# Fitting a minibinder to the ATP synthase epsilon chain

How can a small protein cover exposed hydrophobic side chains without clashing with the charges scattered among them? That was the problem posed by this site on the ATP synthase epsilon chain from Pseudomonadota, where a long helix runs beside a set of strands and loops.

The target sequence: MTMAADMRVHLRLPASVLFEGPAIALTATAADGAFGLLPNHVDFVTELVPSVLVLTEAGGRERFFGVDAGLLVKKGRRVEIAVHRGVESADLDRLRDTVNRSFAEIEDEERAARAALSRLEADMVRRFASLRRPHP

The starting binder, 75 residues with three helices: DYSNVKEFRKESKEQIRELLSIAGVAVSDEEIEEFVDDLQEAVEILKEAGFSEEVVKSVVFRLLVKYLVEQARSN

The predicted pose of the binder on its target:
């Protein structure tokens, strides 16, 4: 066997799983832009923004998911993704509409809500960023 | 559902533990309780300000993700 091993991807919602299985490539979007993952990509953690996620299965089949804000973790060949909302569709136009209309639509109200929390959010972030965690 | 404080805290802890496991972050039960206290305060502030439950849930989830990314990058 001379090919690189696959990634094991779990893409989940709070109450269900959208995808579980091997993949050879994945494209996702963080706040600073789109990025690609291959099995040998270095470990990292990022938040995801409302976007289209493209997954290439081990056999080369592409799968398309509209995802809301969430978390992506790559650790070795494992990729764990948890998003607030998400759907799968082969119709990219409809998927982009879902992302733009359903997932990103409340951004102005969310921005106002975050402003109302600004002191608390800043305190939470600073408090947790300043804590020392056990780590190797 | 955020109408029952005990149910909110229980569900929040379960979600936090799941996301911590995903992120590979080790956090004590005491730190989880402290973070849940912060989330409860955020929910109370947002509800008093009149935001919808959908917006509150979305903002709380984003706070969870931001916290986890910060912890993972600090380790």
């Amino acid at each position: 066997m001379t090919m690189a091993a696959d990634m094991r991807v779990h893409l989940r919602l709070p109450a269900s799983v959208l995808f579980e299985g091997p993949a050879i490539a994945l494209t996702a979007t963080a706040a600073d832009g789109a990025f690609g993952l291959l099995p040998n990509h270095v470990d990292f953690v990022t938040e995801l923004v409302p976007s289209v996620l493209v997954l290439t299965e081990a056999g080369g089949r592409e799968r398309f998911f509209g995802v809301d804000a969430g978390l992506l973790v790559k650790k070795g060949r494992r990729v764990e993704i948890a998003v607030h909302r998400g759907v799968e569709s082969a119709d990219l136009d409809r998927l982009r509409d879902t992302v733009n209309r359903s997932f990103a639509e409340i951004e102005d109200e969310e921005r106002a809500a975050r402003a109302a929390l600004s002191r608390l959010e800043a305190d939470m972030v600073r408090r947790f960023a300043s804590l020392r965690r056990p780590h190797p | 559902d955020y109408s029952n404080v005990k149910e909110f805290r229980k569900e929040s802890k379960e979600q936090i533990r799941e996301l911590l496991s995903i992120a590979g972050v080790a956090v004590s039960d005491e730190e989880i309780e402290e973070f849940v206290d912060d989330l409860q305060e955020a929910v109370e502030i947002l509800k008093e300000a009149g935001f919808s439950e959908e917006v509150v849930k979305s903002v709380v989830f984003r706070l969870l993700v931001k916290y986890l990314v910060e912890q993972a990058r600090s380790n």

All structures here were modelled, so every effect on binding is a prediction rather than a measurement. In each round, a script made several replacements in the incumbent, the best design so far, and the variant was compared with it.

## Round 1

With E34D+L46I+Y67H, predicted affinity decreased. The binder's Leu46 had spanned the target's Ala113 and Leu117, whereas isoleucine, branched nearer the backbone, reached only Leu117. His67 kept the contact with target Phe128, and Asp34 stayed peripheral. Poorer coverage of the target helix may have been the cost.

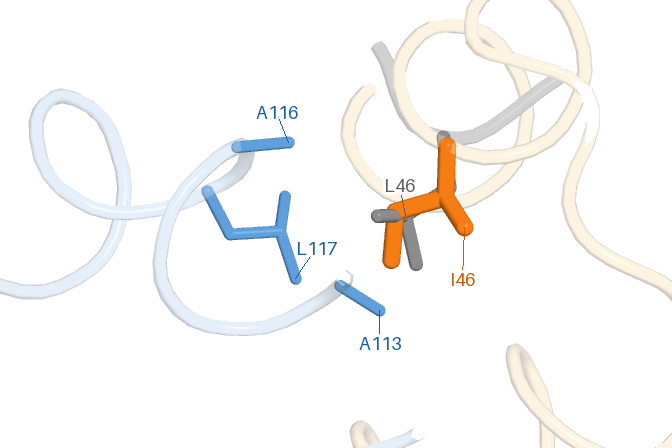
L46I near Ala113 and Leu117, with the old side chain gray, the new one orange and target residues blue. Dashes in these pictures mark polar contacts in a single prediction; the text follows the consensus of the predictions, so the two can differ.

## Round 2

L39E+Y67E+L68K was expected to be a much weaker binder. The model found no convincing placement for it. The replaced side chains had lain by the target's Met124, Phe128 and Leu71, respectively, and putting charges beside such nonpolar groups was probably unfavorable.

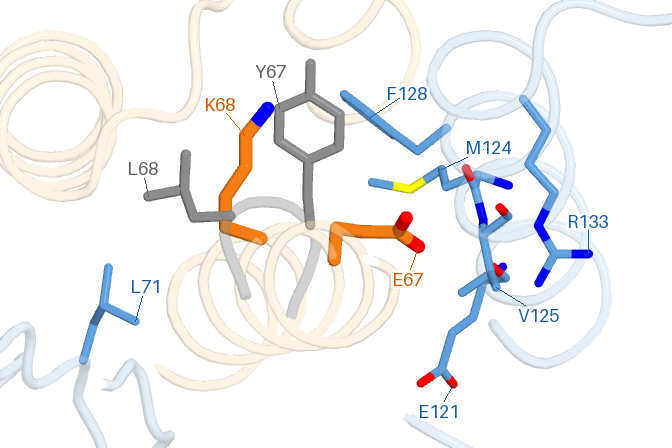
Y67E and L68K with target Leu71, Met124 and Phe128.

## Round 3

The modelled interaction got much weaker with L46M+L63V+A72E. Met46 lacked leucine's contact with target Ala113, and the binder's Ala42 and Ile45 came off Leu117, suggesting a looser fit between helices. Val63 added a contact with target Met124, while Glu72 put a charge against the nonpolar Val45.

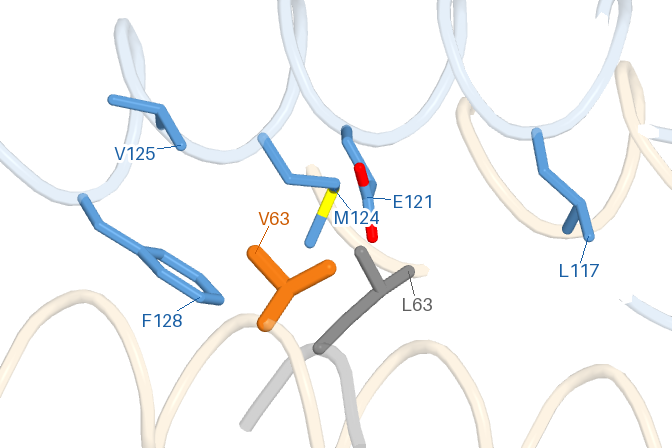
L63V with target Glu121 and Met124.

## Round 4

V27L+S52D+N75A left predicted affinity essentially unchanged. All were loop positions that at most grazed the target, which may explain the tolerance. The salt bridge from binder Glu54 to target Arg85 disappeared without evident cost.

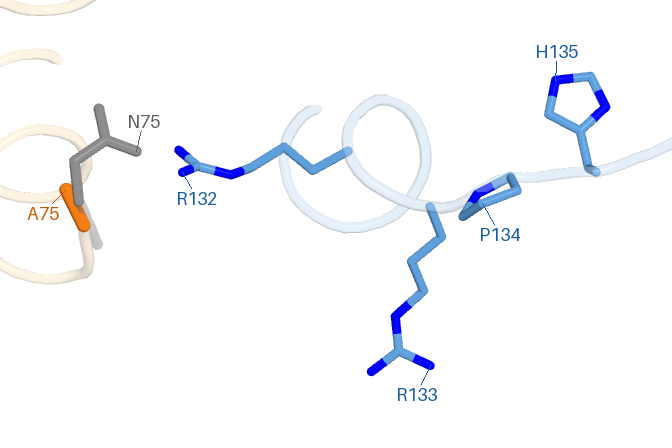
N75A near target Arg132, Arg133 and His135.

## Round 5

Predicted affinity was lower for E18D+A42L+V65M. Asp18 still paired with the target's Arg12, and Leu42 still met Leu117. Met65 retained target Gly70 and Leu71 but lost Glu47, hinting that compact valine fitted this surface better.

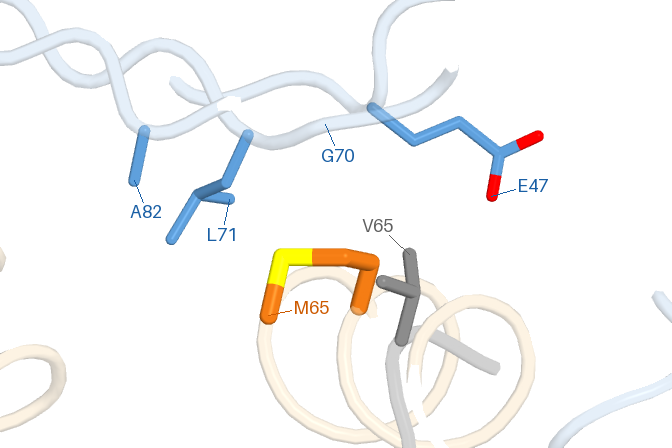
V65M with target Glu47, Gly70 and Leu71.

## Round 6

E41R+E70A+N75Q was about as likely to bind as the incumbent, by the model. Arg41 lay against target Leu120 just as glutamate had, so the carbon stem probably mattered more than the charge. Ala70 gave up a contact with target Ala129, and Gln75 made no lasting contact.

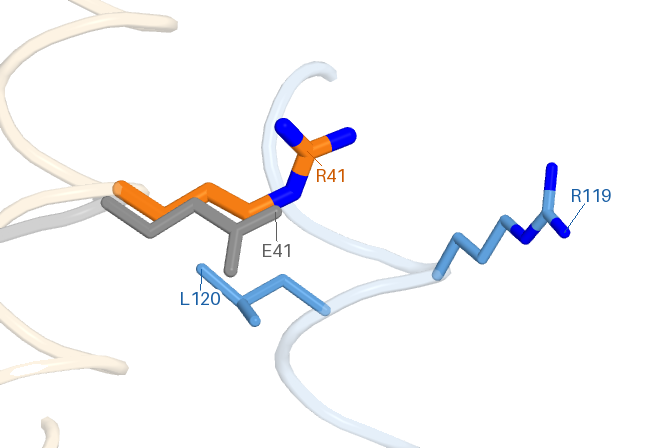
E41R beside target Arg119 and Leu120.

## Round 7

A23S+R62I+V69Q sharply decreased predicted affinity. No reliable binding arrangement emerged. The binder's Arg62 had rested on target Ala69 and paired with Glu110, a salt bridge isoleucine cannot make. Polar groups also replaced Val69, which had covered target Thr46 and Glu47, and the marginal Ala23, so the cause remained uncertain.

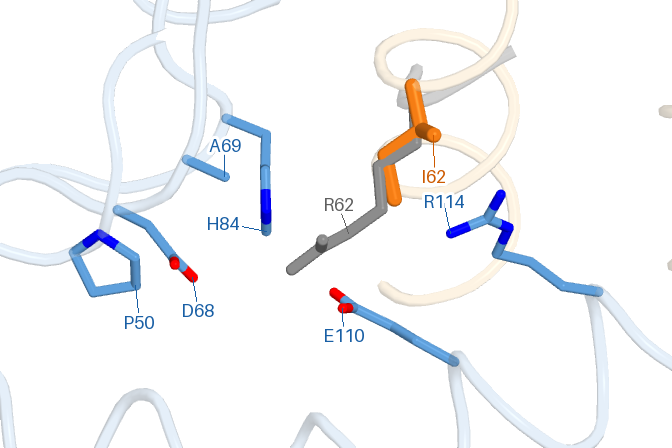
R62I with target Ala69, Glu110 and Arg114.

## Round 8

E18Q+D38E+F61M was much less likely to bind, by the model. Neutral Gln18 lost the salt bridge to target Arg12, and flexible Met61 did not hold the phenyl ring's place against Val83 and His84. Glu38 preserved the contacts with target Met124 and Arg127, making the other replacements likelier causes.

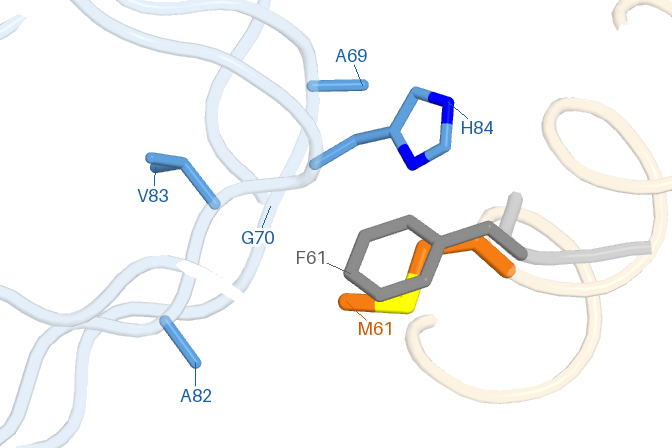
F61M near target Val83 and His84.

## Round 9

For I45V+K57R+K66Y, the modelled interaction got weaker. Binder Lys66 had paired with target Glu121 and leaned on Val125; tyrosine did neither, a plausible reason for the decline. Val45 on the binder touched both Leu117 and Leu120, and Arg57 only brushed His84, like the lysine before it.

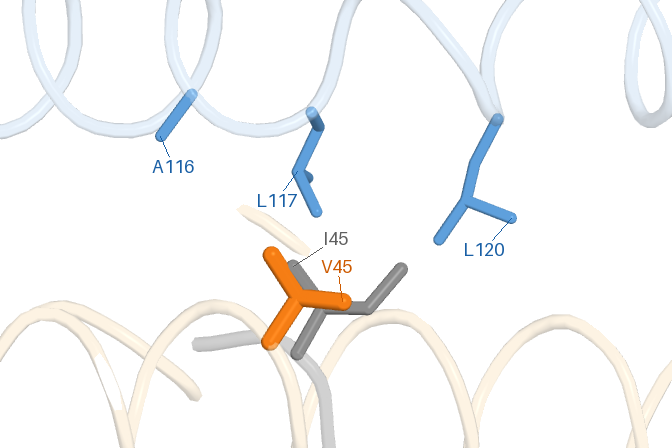
I45V with target Leu117 and Leu120.

## Round 10

Predicted affinity was far lower with I22F+L46E+L63F. The model could not dock this variant with confidence. Bulky rings replaced Ile22, by the target's Arg12, Val73 and Glu80, and Leu63, by Glu121. Glu46 brought charge to a position that had faced Ala113 and Leu117. Crowding or charge burial could each have been responsible.

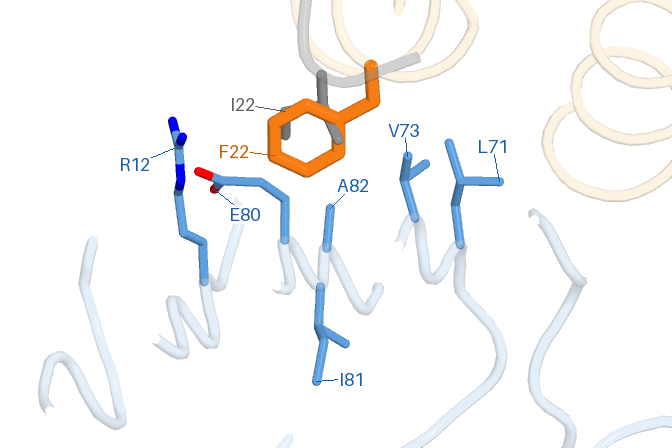
I22F with target Arg12, Val73 and Glu80.

## Round 11

I45L+F61E+Y67W was expected to bind much more weakly. Glu61 hydrogen-bonded to target His84 but abandoned Val83. Trp67 lost the contact with target Phe128, as did binder Phe35, while Leu45 kept Leu117 and added Leu120. A new hydrogen bond apparently could not offset the lost aromatic packing.

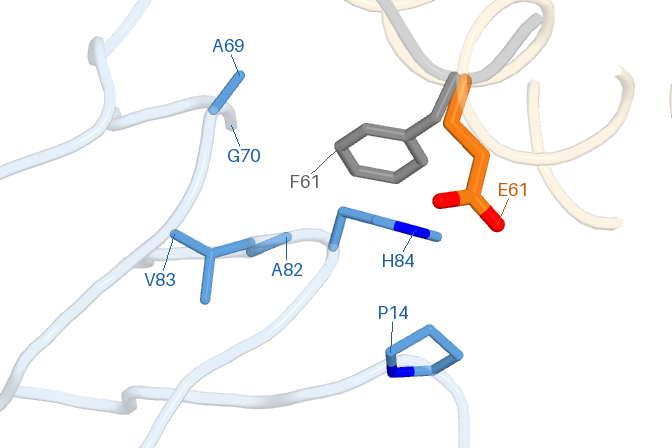
F61E with target Val83 and His84.

## Round 12

With G24E+L68V+N75Q, predicted affinity increased greatly, and this variant became the incumbent. Gly24, in a binder loop, had made no steady contact, but glutamate formed salt bridges with the target's Lys75 and Arg78. Val68 and the unchanged Leu19 both settled against target Leu71, while Gln75 stayed free. Charge pairing and closer packing may both have helped.

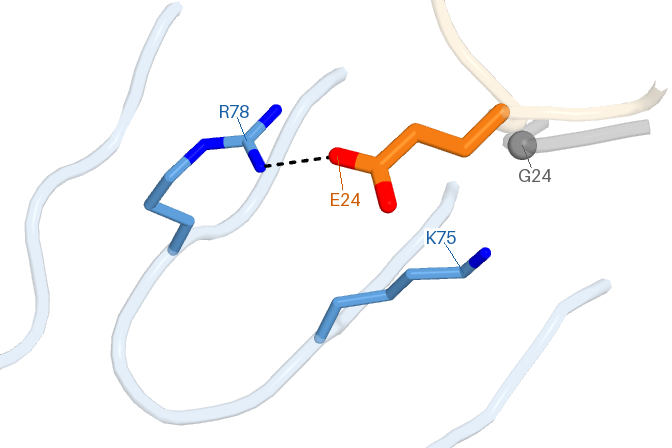
G24E with target Lys75 and Arg78.

## Round 13

I22M+F35L+Y67F was expected to be a stronger binder, and it was carried forward as the incumbent. Flexible Met22 left the target's Arg12 and Val73, kept Glu80, and reached Leu71, Ile81 and Ala82. Leu35 held target Phe128 but released Met124, while Phe67, lacking tyrosine's hydroxyl, covered both. The binder's Ala26 also gained a backbone hydrogen bond to target Arg132. Better nonpolar fit was a reasonable explanation, although no replacement was tested alone.

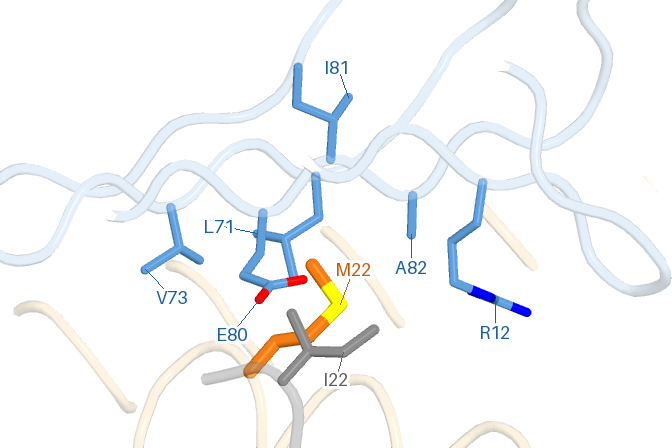
I22M with target Leu71, Glu80, Ile81 and Ala82.

## Round 14

The modelled interaction weakened with I16L+A26E+R62K. Binder Arg62 had been bridging target Glu107 and Glu110, but lysine, without the broad guanidinium group, kept only the Glu110 bridge. Glu26 lost the backbone hydrogen bond to target Arg132, and Leu16 remained outside the interface. Salt bridges to target Arg12 and Arg132 also vanished, suggesting a wider loss of polar contacts.

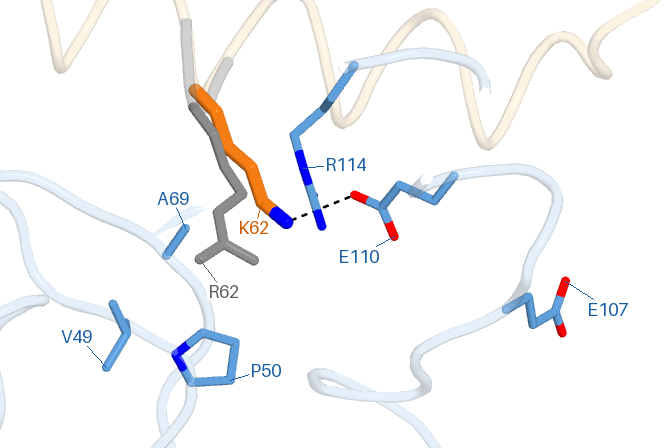
R62K with target Glu107, Glu110 and Arg114.

## Round 15

N4D+E41R+E70A made no appreciable difference to predicted affinity. Asp4 lay away from the target, Arg41 again rested on Leu120, and Ala70 dropped a contact with Val125. As in round 6, neither binder glutamate seemed essential.

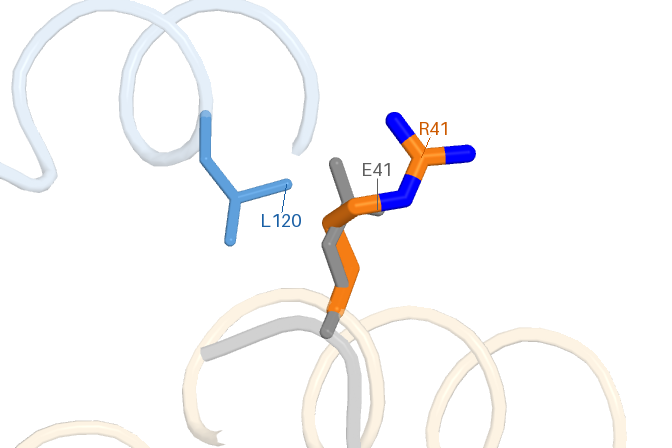
E41R against target Leu120.

## Round 16

V27Y+V59E+R62N lowered predicted affinity. Glu59 gained a salt bridge to target Arg114 but surrendered valine's packing on Glu110 and Ala113. Short, neutral Asn62 lost the bridges to target Glu107 and Glu110, and Tyr27 only skimmed Arg132. The new ion pair apparently did not repay those losses.

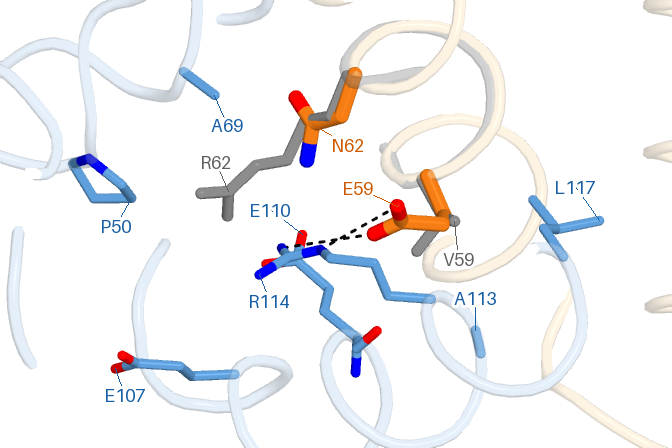
V59E and R62N with target Glu107, Glu110, Ala113 and Arg114.

## Round 17

Predicted affinity held about level with V27I+E31D+S58F. Phe58 exchanged serine's hydrogen bond to target Glu110 for packing on Asp68, Ala69, His84, Ile106 and Glu110. Meanwhile, the shorter Asp31 lost the salt bridge to target Arg132, and Ile27 had no stable contact. Gains and losses may have cancelled.

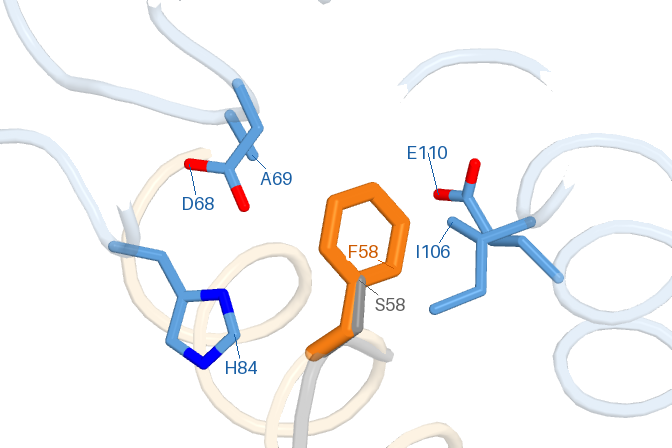
S58F among target Asp68, Ala69, His84, Ile106 and Glu110.

## Round 18

V25H+A42R+E54K was less likely to bind, by the model. Arg42 kept target Leu117, reached Met124 and paired with Glu121. However, Lys54 turned a salt bridge with target Arg85 into a meeting of like charges, and His25 made no lasting contact. Since losing that bridge was tolerated in round 4, repulsion or the bulk of Arg42 seemed likelier causes.

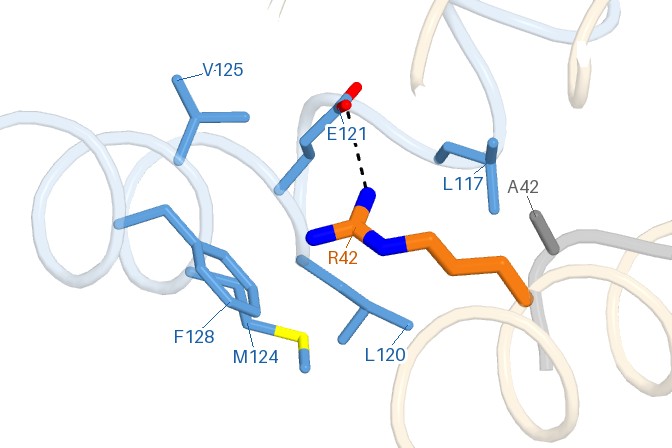
A42R with target Leu117, Glu121 and Met124.

## What this target wants from a binder

The best design came from round 13 and carried I22M+G24E+F35L+Y67F+L68V+N75Q. Its interface was modelled with confidence, and its predicted affinity was far higher than at the start.

The final sequence: DYSNVKEFRKESKEQIRELLSMAEVAVSDEEIEELVDDLQEAVEILKEAGFSEEVVKSVVFRLLVKFVVEQARSQ

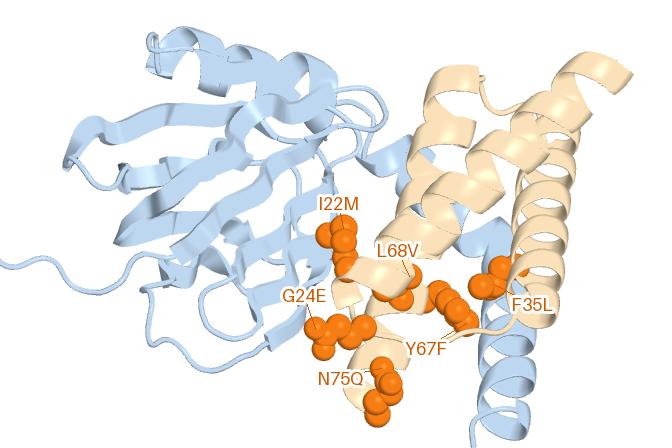
The final complex, with the target pale blue, the binder pale orange and side chains that differ from the start as orange spheres.

Because replacements came in groups, preferences at single positions remain inferences. Along the target helix, the predictions favored nonpolar binder side chains: Leu46 over Ala113 and Leu117, Val59 by Ala113, and Leu35 and Phe67 at Phe128. Across the strands and neighboring loops, they favored flexible Met22 and compact Val65 at target Leu71, Val69 at Thr46 and Glu47, and the Phe61 ring at Val83 and His84.

Around that packing, the predictions favored complementary charges. The binder's acidic Glu18, Glu24 and Asp38 met target Arg12, Lys75 and Arg127, respectively, while its basic Arg62 met Glu107 and Glu110, and Lys66 met Glu121. Binder positions 27, 41, 70 and 75 appeared more forgiving.

The predictions argued against placing charges on nonpolar patches, removing the ring at binder position 61, shortening Arg62, or facing target Arg85 with a positive side chain. They also disfavored trading established packing for an isolated hydrogen bond or salt bridge.